Interviewer: This site on a DUF1061-containing protein from Pirellulaceae mixes hydrophobic helical surfaces with arginines and lysines, so a minibinder must cover greasy patches while accommodating charge.

The target sequence is: MNTSLDDVMAELESLGSAQTRKTYLRHGASEPVFGVKFGDLRPLQKRHRGDSVLAEALMETGNSDAMTLALLIADPQQVSSRQIDAWLKTMQYSLLVGMLADLASRSSFAAAKWKKWSKSRQERSLAAGYTLLASWMVHDAANVPQEFVDAALERIETTIHDMPNQARHAMNQALISIGISLPAYHDQAIRVAKAIGKVSVDHGETSCKTPDAAAYIERALNSAKRKRRPC

The 89-residue starting binder is: MARKKIDLEKLDRLSDEAERKGLTPDELRKAYEKALKKEFSDSDVVLMPAGDFMFDAYIFPKSGSPDEPPRAIRFPGWNFGPIVLSESR

In silico complex, binder last:
């Protein structure tokens, strides 16, 4: 319903600030952007939750705040596979890719999206695919087909160092998520993590270091299974 | 019974404070980590940075009960507030 779009865009503009806009641009957002704080998006999210027509219209504006709101209001049970692919294709702001991948991981077509994106040669699609798998592991590990986990572990082990930067990030994240979320895969994920060794990743302007996947998995397992630890 | 909810408004306020104070992305990440560890002191909180200012926070109940599965929050970037990964939508 496009009457909603004009009203929402006006509200977003009114909530924007020059300071927030500058901060977003410094950290990788693209124009156009109003600079709306995430806390100011929450009432809009609550009011418009599940409005798939509005979500599509917001995404089509190309405005970074509007695209963020679209991802917050979209219902994973109402978006289509075609919509998700189109949204990924138009996204220039890589930080939104993580939100899109999570949305897709909750949809009825998560498996199909995993298969398509993980086979892509495009950095953005590869990153989205492995981020989708990582999200899926977190919220619904029991329903991730074992064949996908096996394929991901093999692909990560054999190819991660040949992948573009964002895909290396996402693959490392997926490896850790598998090792943490699936007890049957704890030892295999650690073995793969040790086999690949240090994963070189450019973290941009942060002081973050690429996690040692084996150490993270072991630390998380010790915390989560304290009462069952042999030691 | 009812698990402690993730207080998204508090996390959003940390982002607002960080902007006002001119914090770096690393300083904001540390503030989130501190807040989550304080809020979920009965859990182990583990942050997994992913580059491009993105990270996930995992919350592992120390009980280890199968009735208390881990929770996760994705921070998709600076000022792009948390998304709760571990809950159905």
């Amino acid at each position: 319903m496009n009457t909603s779009l004009d009203d929402v865009m006006a509200e977003l503009e009114s909530l924007g600030s020059a300071q927030t806009r500058k901060t977003y641009l410094r950290h990788g957002a693209s124009e156009p952007v109003f600079g709306v704080k995430f806390g100011d998006l929450r009432p809009l999210q609550k009011r418009h939750r599940g409005d798939s027509v509005l979500a599509e219209a917001l995404m089509e504006t190309g405005n970074s705040d509007a695209m963020t709101l679209a991802l917050l209001i979209a219902d994973p049970q109402q978006v289509s596979s075609r919509q998700i692919d189109a949204w990924l294709k138009t996204m220039q702001y890589s930080l939104l890719v993580g939100m899109l991948a999570d949305l897709a991981s909750r949809s009825s077509f998560a498996a199909a999206k995993w298969k398509k994106w993980s086979k892509s040669r495009q950095e953005r699609s590869l990153a989205a695919g492995y981020t989708l798998l990582a999200s899926w592991m977190v919220h619904d590990a029991a329903n991730v087909p074992q064949e996908f986990v096996d394929a991901a572990l093999e692909r990560i082990e054999t190819t991660i160092h040949d992948m573009p930067n964002q895909a290396r990030h996402a693959m490392n994240q997926a490896l850790i998520s598998i090792g943490i979320s699936l007890p049957a895969y704890h030892d295999q994920a650690i073995r793969v993590a040790k086999a690949i060794g240090k994963v070189s990743v450019d973290h941009g302007e942060t002081s973050c270091k690429t996690p040692d996947a084996a150490a993270y998995i072991e630390r998380a397992l010790n915390s989560a299974k304290r009462k069952r630890r042999p030691c | 019974m009812a698990r402690k909810k993730i207080d998204l408004e508090k996390l959003d306020r940390l982002s607002d404070e960080a902007e006002r104070k001119g914090l770096t992305p690393d300083e904001l990440r540390k503030a989130y980590e501190k807040a989550l560890k304080k809020e979920f002191s009965d859990s182990d909180v583990v942050l997994m940075p992913a580059g491009d200012f993105m990270f996930d926070a995992y919350i592992f109940p120390k009980s280890g009960s199968p009735d208390e599965p881990p929770r996760a929050i994705r921070f998709p970037g600076w000022n792009f507030g948390p998304i709760v990964l571990s809950e159905s939508r």

How do they meet?

Designer: Every structure here is predicted, and every binding outcome is inferred from those models rather than measured. Binder strands and loops supply hydrophobic side chains such as Met48, Phe60 and Phe80, while the binder's Asp12, Glu19 and Asp44 pair with target Arg42, Lys37 and Arg226. From here, residues are the binder's unless assigned to the target. Each trial is compared with the incumbent, the best design so far.

Interviewer: What comes of Asp26 to Ala with Ser63 to Ala?

Designer: The prediction is about level, so the start remains the incumbent. Asp26, in the second helix, only grazes target Thr206, and neither loop residue Ser63 nor either alanine holds a steady contact. The pose shifts, but there seems little to lose here.

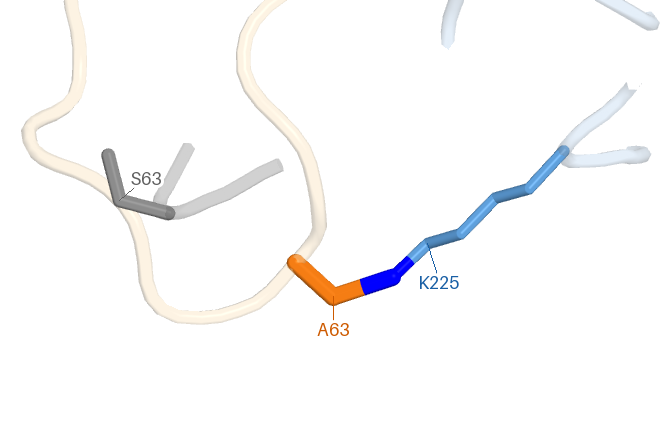
Ser63 to Ala near target Lys225, with the old binder laid onto the new pose, the old side chain gray, the new orange and the target blue. The close-ups each come from a single predicted structure, whose polar contacts are dashed; the text goes by what most predictions agree on, which may be fewer bonds.

Interviewer: And Met48 to Lys?

Designer: That swap is expected to reduce affinity. Met48, on the first strand, rests against target Ile176, whereas the lysine variant has no reliable pose. Charge beside a hydrophobic patch may be costly in this design.

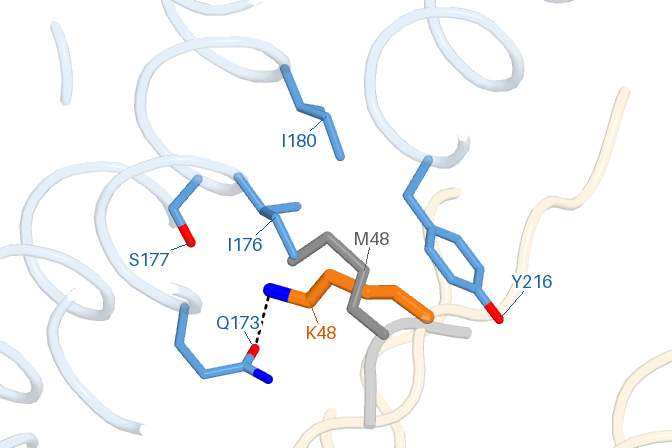
Met48 to Lys, with target Gln173, Ile176, Ile180 and Tyr216.

Interviewer: What about Asp12 to Asn?

Designer: It comes out far behind in the prediction. Asp12, in the first helix, lies against target Gly39 and forms a salt bridge with target Arg42. Asparagine has a similar size but no charge, and the binder's placement becomes uncertain, suggesting that the bridge is an anchor.

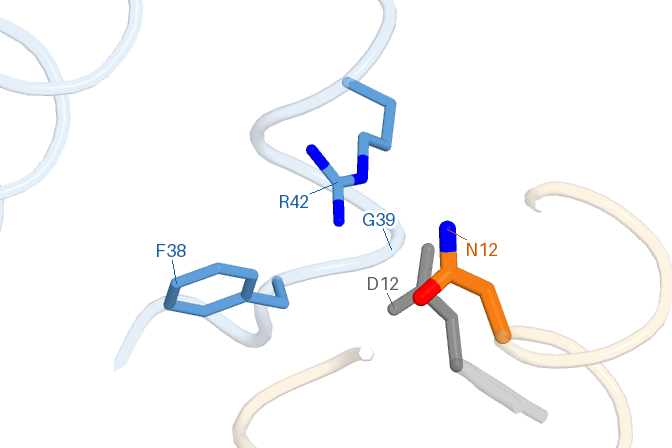
Asp12 to Asn, with target Phe38, Gly39 and Arg42.

Interviewer: How does Ser88 to Ala fare?

Designer: Predicted affinity hardly moves, and the incumbent stays. Either side chain, near the chain's end, merely brushes target Arg106.

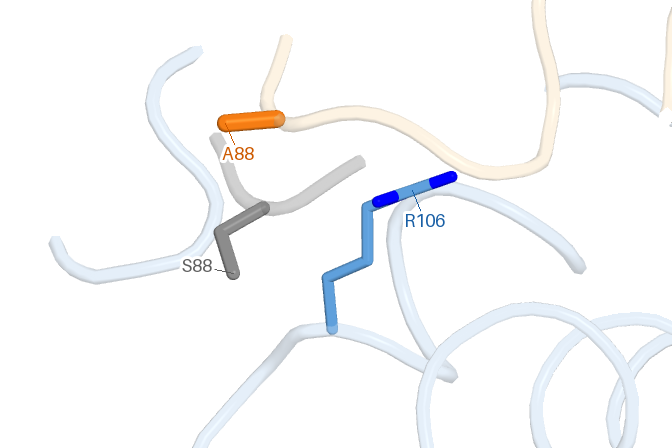
Ser88 to Ala beside target Arg106.

Interviewer: And Ala72 to Phe?

Designer: The modelled interface improves, making this the incumbent. Both side chains meet target Val138 from the third strand, but the ring plausibly covers more hydrophobic surface. The pose also shifts, bringing Pro25 against target Ser207, Ile83 against target Arg42 and Arg29 near target Arg219, so the benefit may not be purely local.

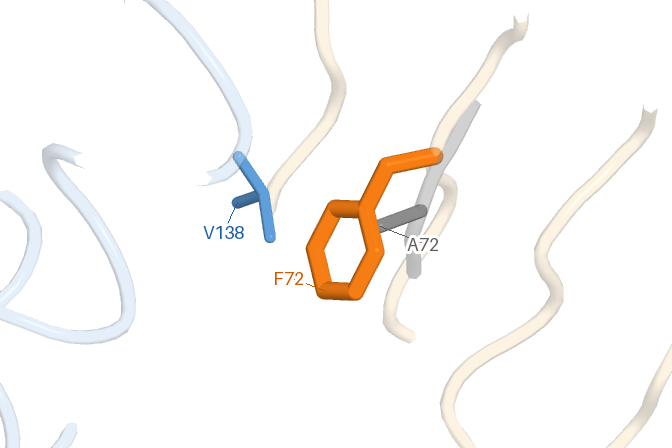
Ala72 to Phe beside target Val138.

Interviewer: What follows from Pro69 to Arg with Val84 to Ile?

Designer: The pair comes out behind in the prediction. Loop position 69 gains only a glancing contact with target His139, and position 84, on the fourth strand, has no steady partner either way. The binder shifts, losing the Pro25 contact and a salt bridge between Glu33 and target Arg219. Those losses may matter, though neither swap can be singled out.

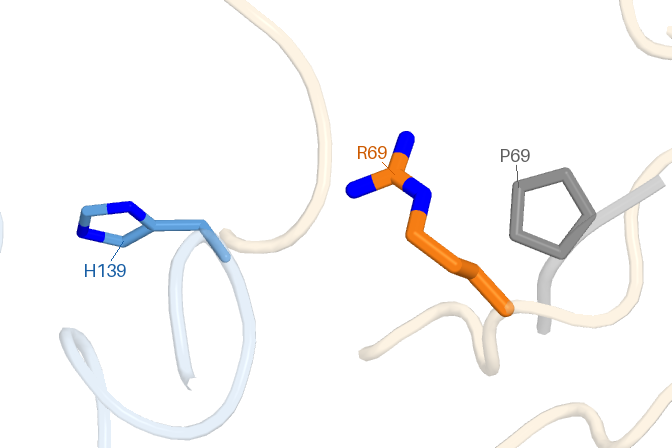
Pro69 to Arg beside target His139.

Interviewer: Take Glu19 to Asp together with Arg29 to Thr.

Designer: These are expected to reduce affinity. Position 19, in the first helix, trades a hydrogen bond to target Gln19 for a salt bridge with target Lys37. Thr29, in the second helix, removes a like charge near target Arg219. Both sound helpful, but the pose moves and that arginine loses its contacts with Glu33 and Val46, perhaps outweighing the gains.

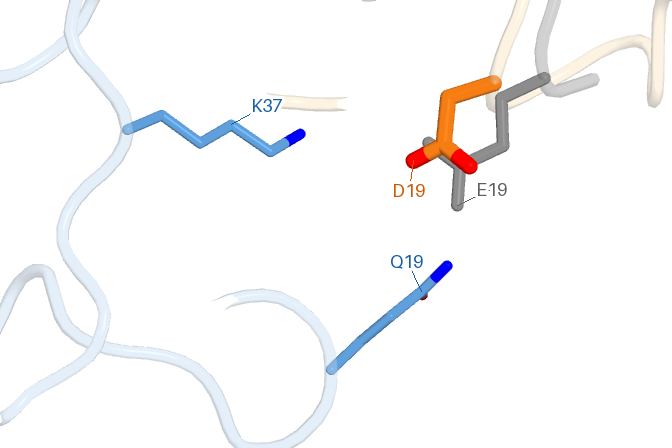
Glu19 to Asp with target Gln19 and Lys37, the old binder laid onto the new pose.

Interviewer: What does Met48 to Lys do with Phe72 present?

Designer: This time the prediction is roughly even, and methionine stays. Met48 touches target Ile176, Pro211 and Tyr216. Lysine keeps the isoleucine and tyrosine contacts and hydrogen-bonds to target Gln173. Its hydrocarbon stem can apparently stand in when its tip finds a partner, so the swap's cost seems to depend on the surrounding design.

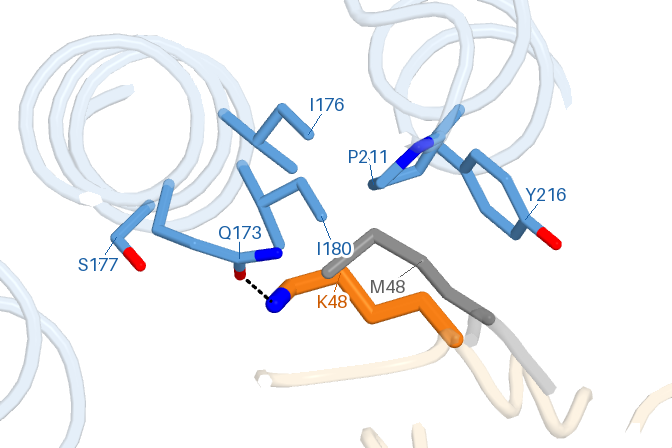
Met48 to Lys, with target Gln173, Ile176, Pro211 and Tyr216.

Interviewer: And Leu8 to Trp?

Designer: Expected affinity is essentially unchanged, so leucine remains. Leu8, in the first helix, only skims target Arg42, and tryptophan finds no lasting contact for its extra bulk.

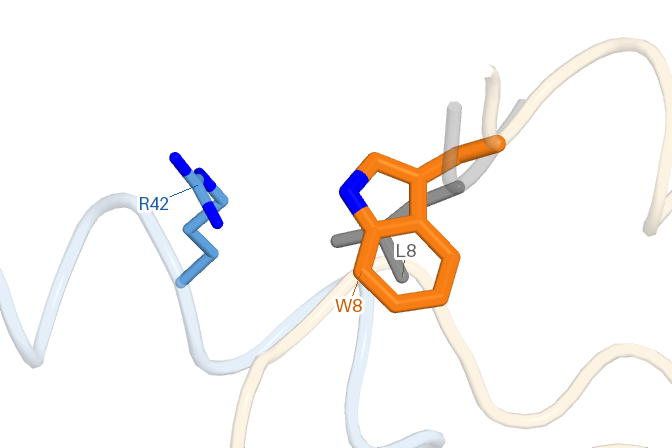
Leu8 to Trp near target Arg42.

Interviewer: How about Leu8 to Tyr with Arg29 to Glu?

Designer: The modelled interface deteriorates sharply. Tyr8 settles against target Arg42, but Glu29 makes no steady contact, despite carrying the opposite charge to target Arg219. Asp44 also leaves target Ser223. These contacts do not explain so large a drop.

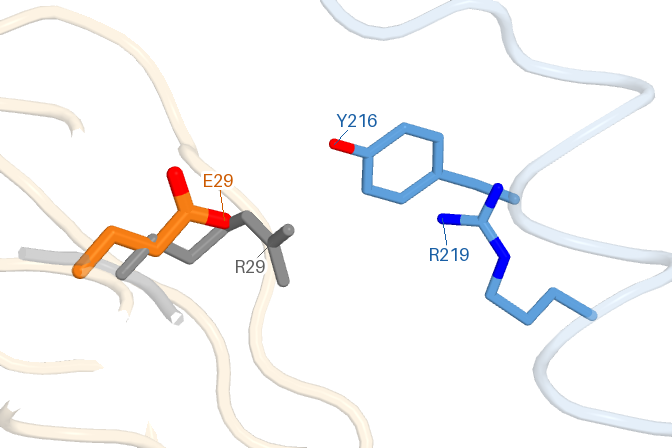
Arg29 to Glu, with target Tyr216 and Arg219.

Interviewer: What happens with Phe80 to Asp and Leu85 to Arg?

Designer: Together they are expected to reduce affinity greatly. Loop residue Phe80 nestles among target Tyr24, His27, Phe38 and Leu95. In a shifted pose, aspartate instead hydrogen-bonds to target Thr23 and His27 and pairs with target Arg26. On the fourth strand, Arg85 loses leucine's contact with target Met99. The new polar bonds probably cannot repay the lost hydrophobic burial, though each swap's share is unknown.

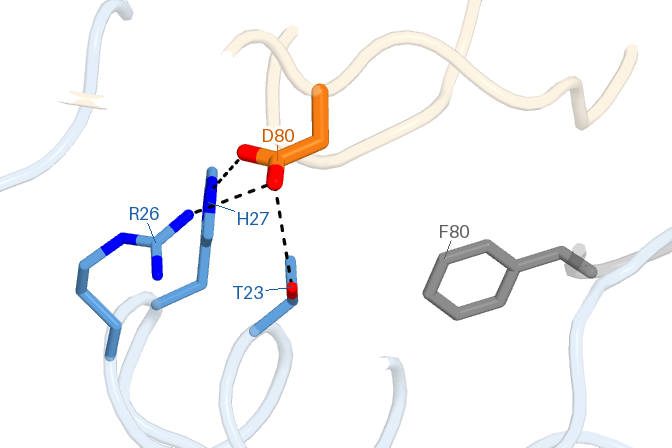
Phe80 to Asp with target Thr23, Arg26 and His27, the old binder laid onto the new pose.

Interviewer: And Arg29 to Leu with Phe72 to Ala?

Designer: That design comes out behind in the prediction. Leu29 has no stable partner, Ala72 scarcely reaches target Val138, and Ile83 parts from target Arg42 and Leu72. This fits the ring's earlier benefit, although position 29 may contribute.

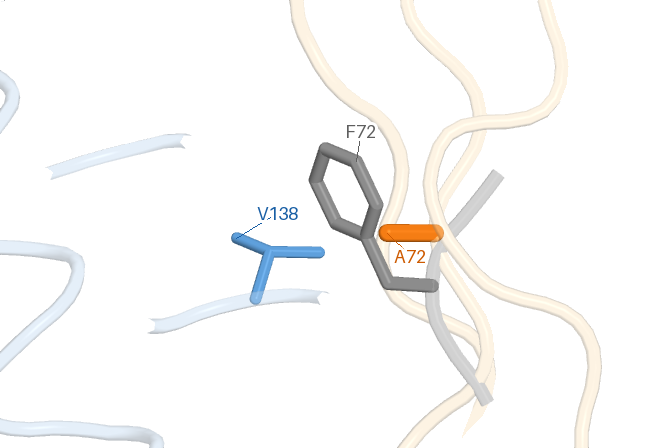
Phe72 to Ala beside target Val138.

Interviewer: What of Leu8 to Asn with Ile83 to Tyr?

Designer: The modelled interface deteriorates. Asn8 leans on target Arg42. Tyr83, on the fourth strand, keeps isoleucine's contacts with target Phe38, Arg42 and Leu72 and adds a hydrogen bond to target Gln45. Glu19 loses its bond to target Gln19, but the contacts give no clear explanation.

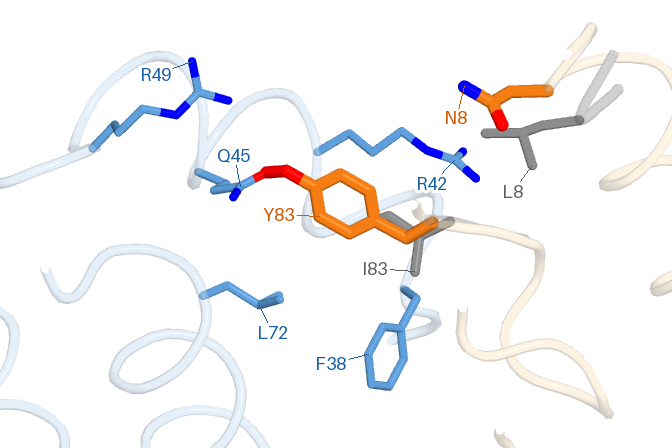
Ile83 to Tyr and Leu8 to Asn, with target Phe38, Arg42, Gln45 and Leu72.

Interviewer: Consider Ala50 to Pro with Phe72 to Leu.

Designer: The combination is expected to reduce affinity. Ala50, on the first strand, makes a backbone hydrogen bond to target His169, whereas proline bonds to the backbone of target Lys209. Leu72 still meets target Val138, but Pro25 leaves target Ser207. Proline's rigidity, the missing ring or both could be responsible.

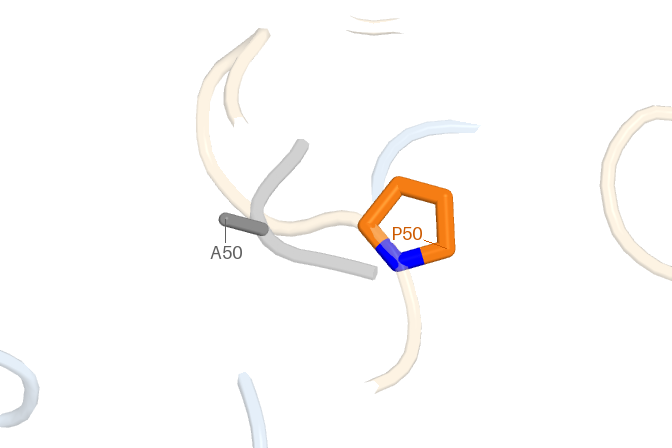
Ala50 to Pro, the old binder laid onto the new pose, with no target residue close enough to draw.

Interviewer: And Ala50 to Gly with Pro76 to Leu?

Designer: This comes out far ahead in the prediction and becomes the incumbent. Gly50 keeps the backbone bond to target His169. On the third strand, Pro76 touches only target Phe38, while leucine also reaches target Leu95 and Met99. Phe53 gains contacts with target Thr23 and Phe38. Fuller hydrophobic packing is a likely reason, but glycine's flexibility may also help.

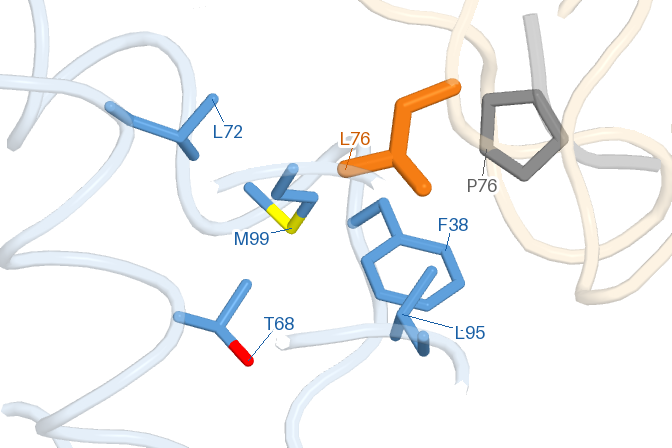
Pro76 to Leu, with target Phe38, Leu72, Leu95 and Met99.

Interviewer: What does Pro49 to Phe do?

Designer: The modelled interface holds about steady, and proline stays. Pro49, on the first strand, lies against target Tyr216 and bonds through its backbone to target Gln173. Phenylalanine only grazes target Lys209 and Pro211. Leu85 gains contact with target Asp102, but why the trade is neutral is unclear.

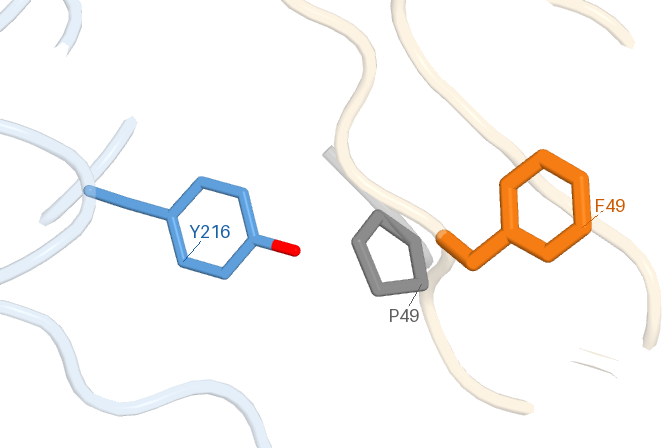
Pro49 to Phe near target Tyr216.

Interviewer: And Lys62 to Arg with Phe72 to Tyr?

Designer: The prediction is about tied, so the incumbent stands. Loop position 62 goes from brushing target Arg226 to resting on target Lys227. Either ring at 72 covers target Val138 and Ser181, suggesting that the hydroxyl is tolerated.

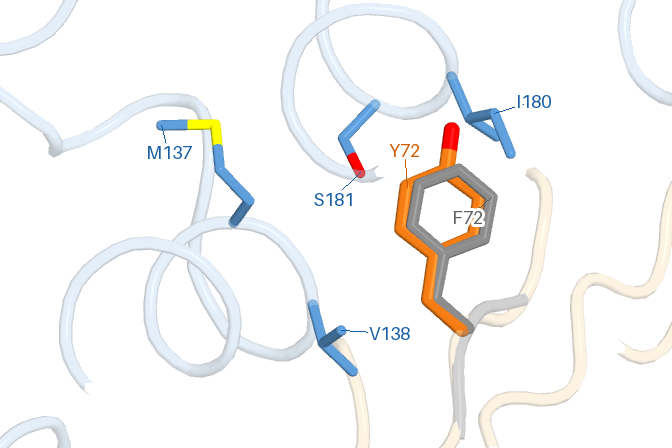
Phe72 to Tyr, with target Met137, Val138, Ile180 and Ser181.

Interviewer: Which design is best overall?

Designer: The one carrying Ala50 to Gly, Ala72 to Phe and Pro76 to Leu. Its interface is confidently modelled, and together these swaps are expected to enhance affinity greatly over the start.

Its sequence is: MARKKIDLEKLDRLSDEAERKGLTPDELRKAYEKALKKEFSDSDVVLMPGGDFMFDAYIFPKSGSPDEPPRFIRFLGWNFGPIVLSESR

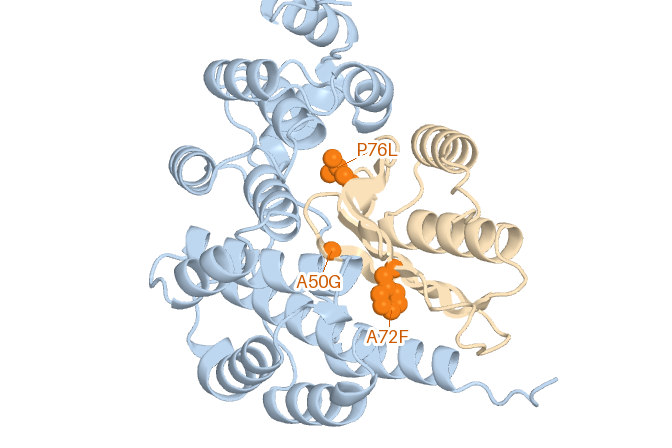
The final complex, with the target pale blue, the binder pale orange and side chains that differ from the start as orange spheres.

Interviewer: What does this target want from a binder?

Designer: The predictions favor hydrophobic coverage around target Phe38, Leu95 and Met99, supplied by Phe53, Leu76, Phe80 and Ile83, with Leu76's benefit seen only alongside Gly50. They favor an aromatic ring at 72 against target Val138, a long side chain at 48 against target Ile176, and negative charge at 12 facing target Arg42.

They disfavor neutralizing Asp12 or putting charges at 80 and 85 together. Keeping Arg29 looks prudent despite its like-charged neighbor, since every replacement falls behind, though always with a second swap. Extra bulk at 8 or 49 brings no predicted gain, and a new polar bond needs weighing against whatever the rest of the interface loses.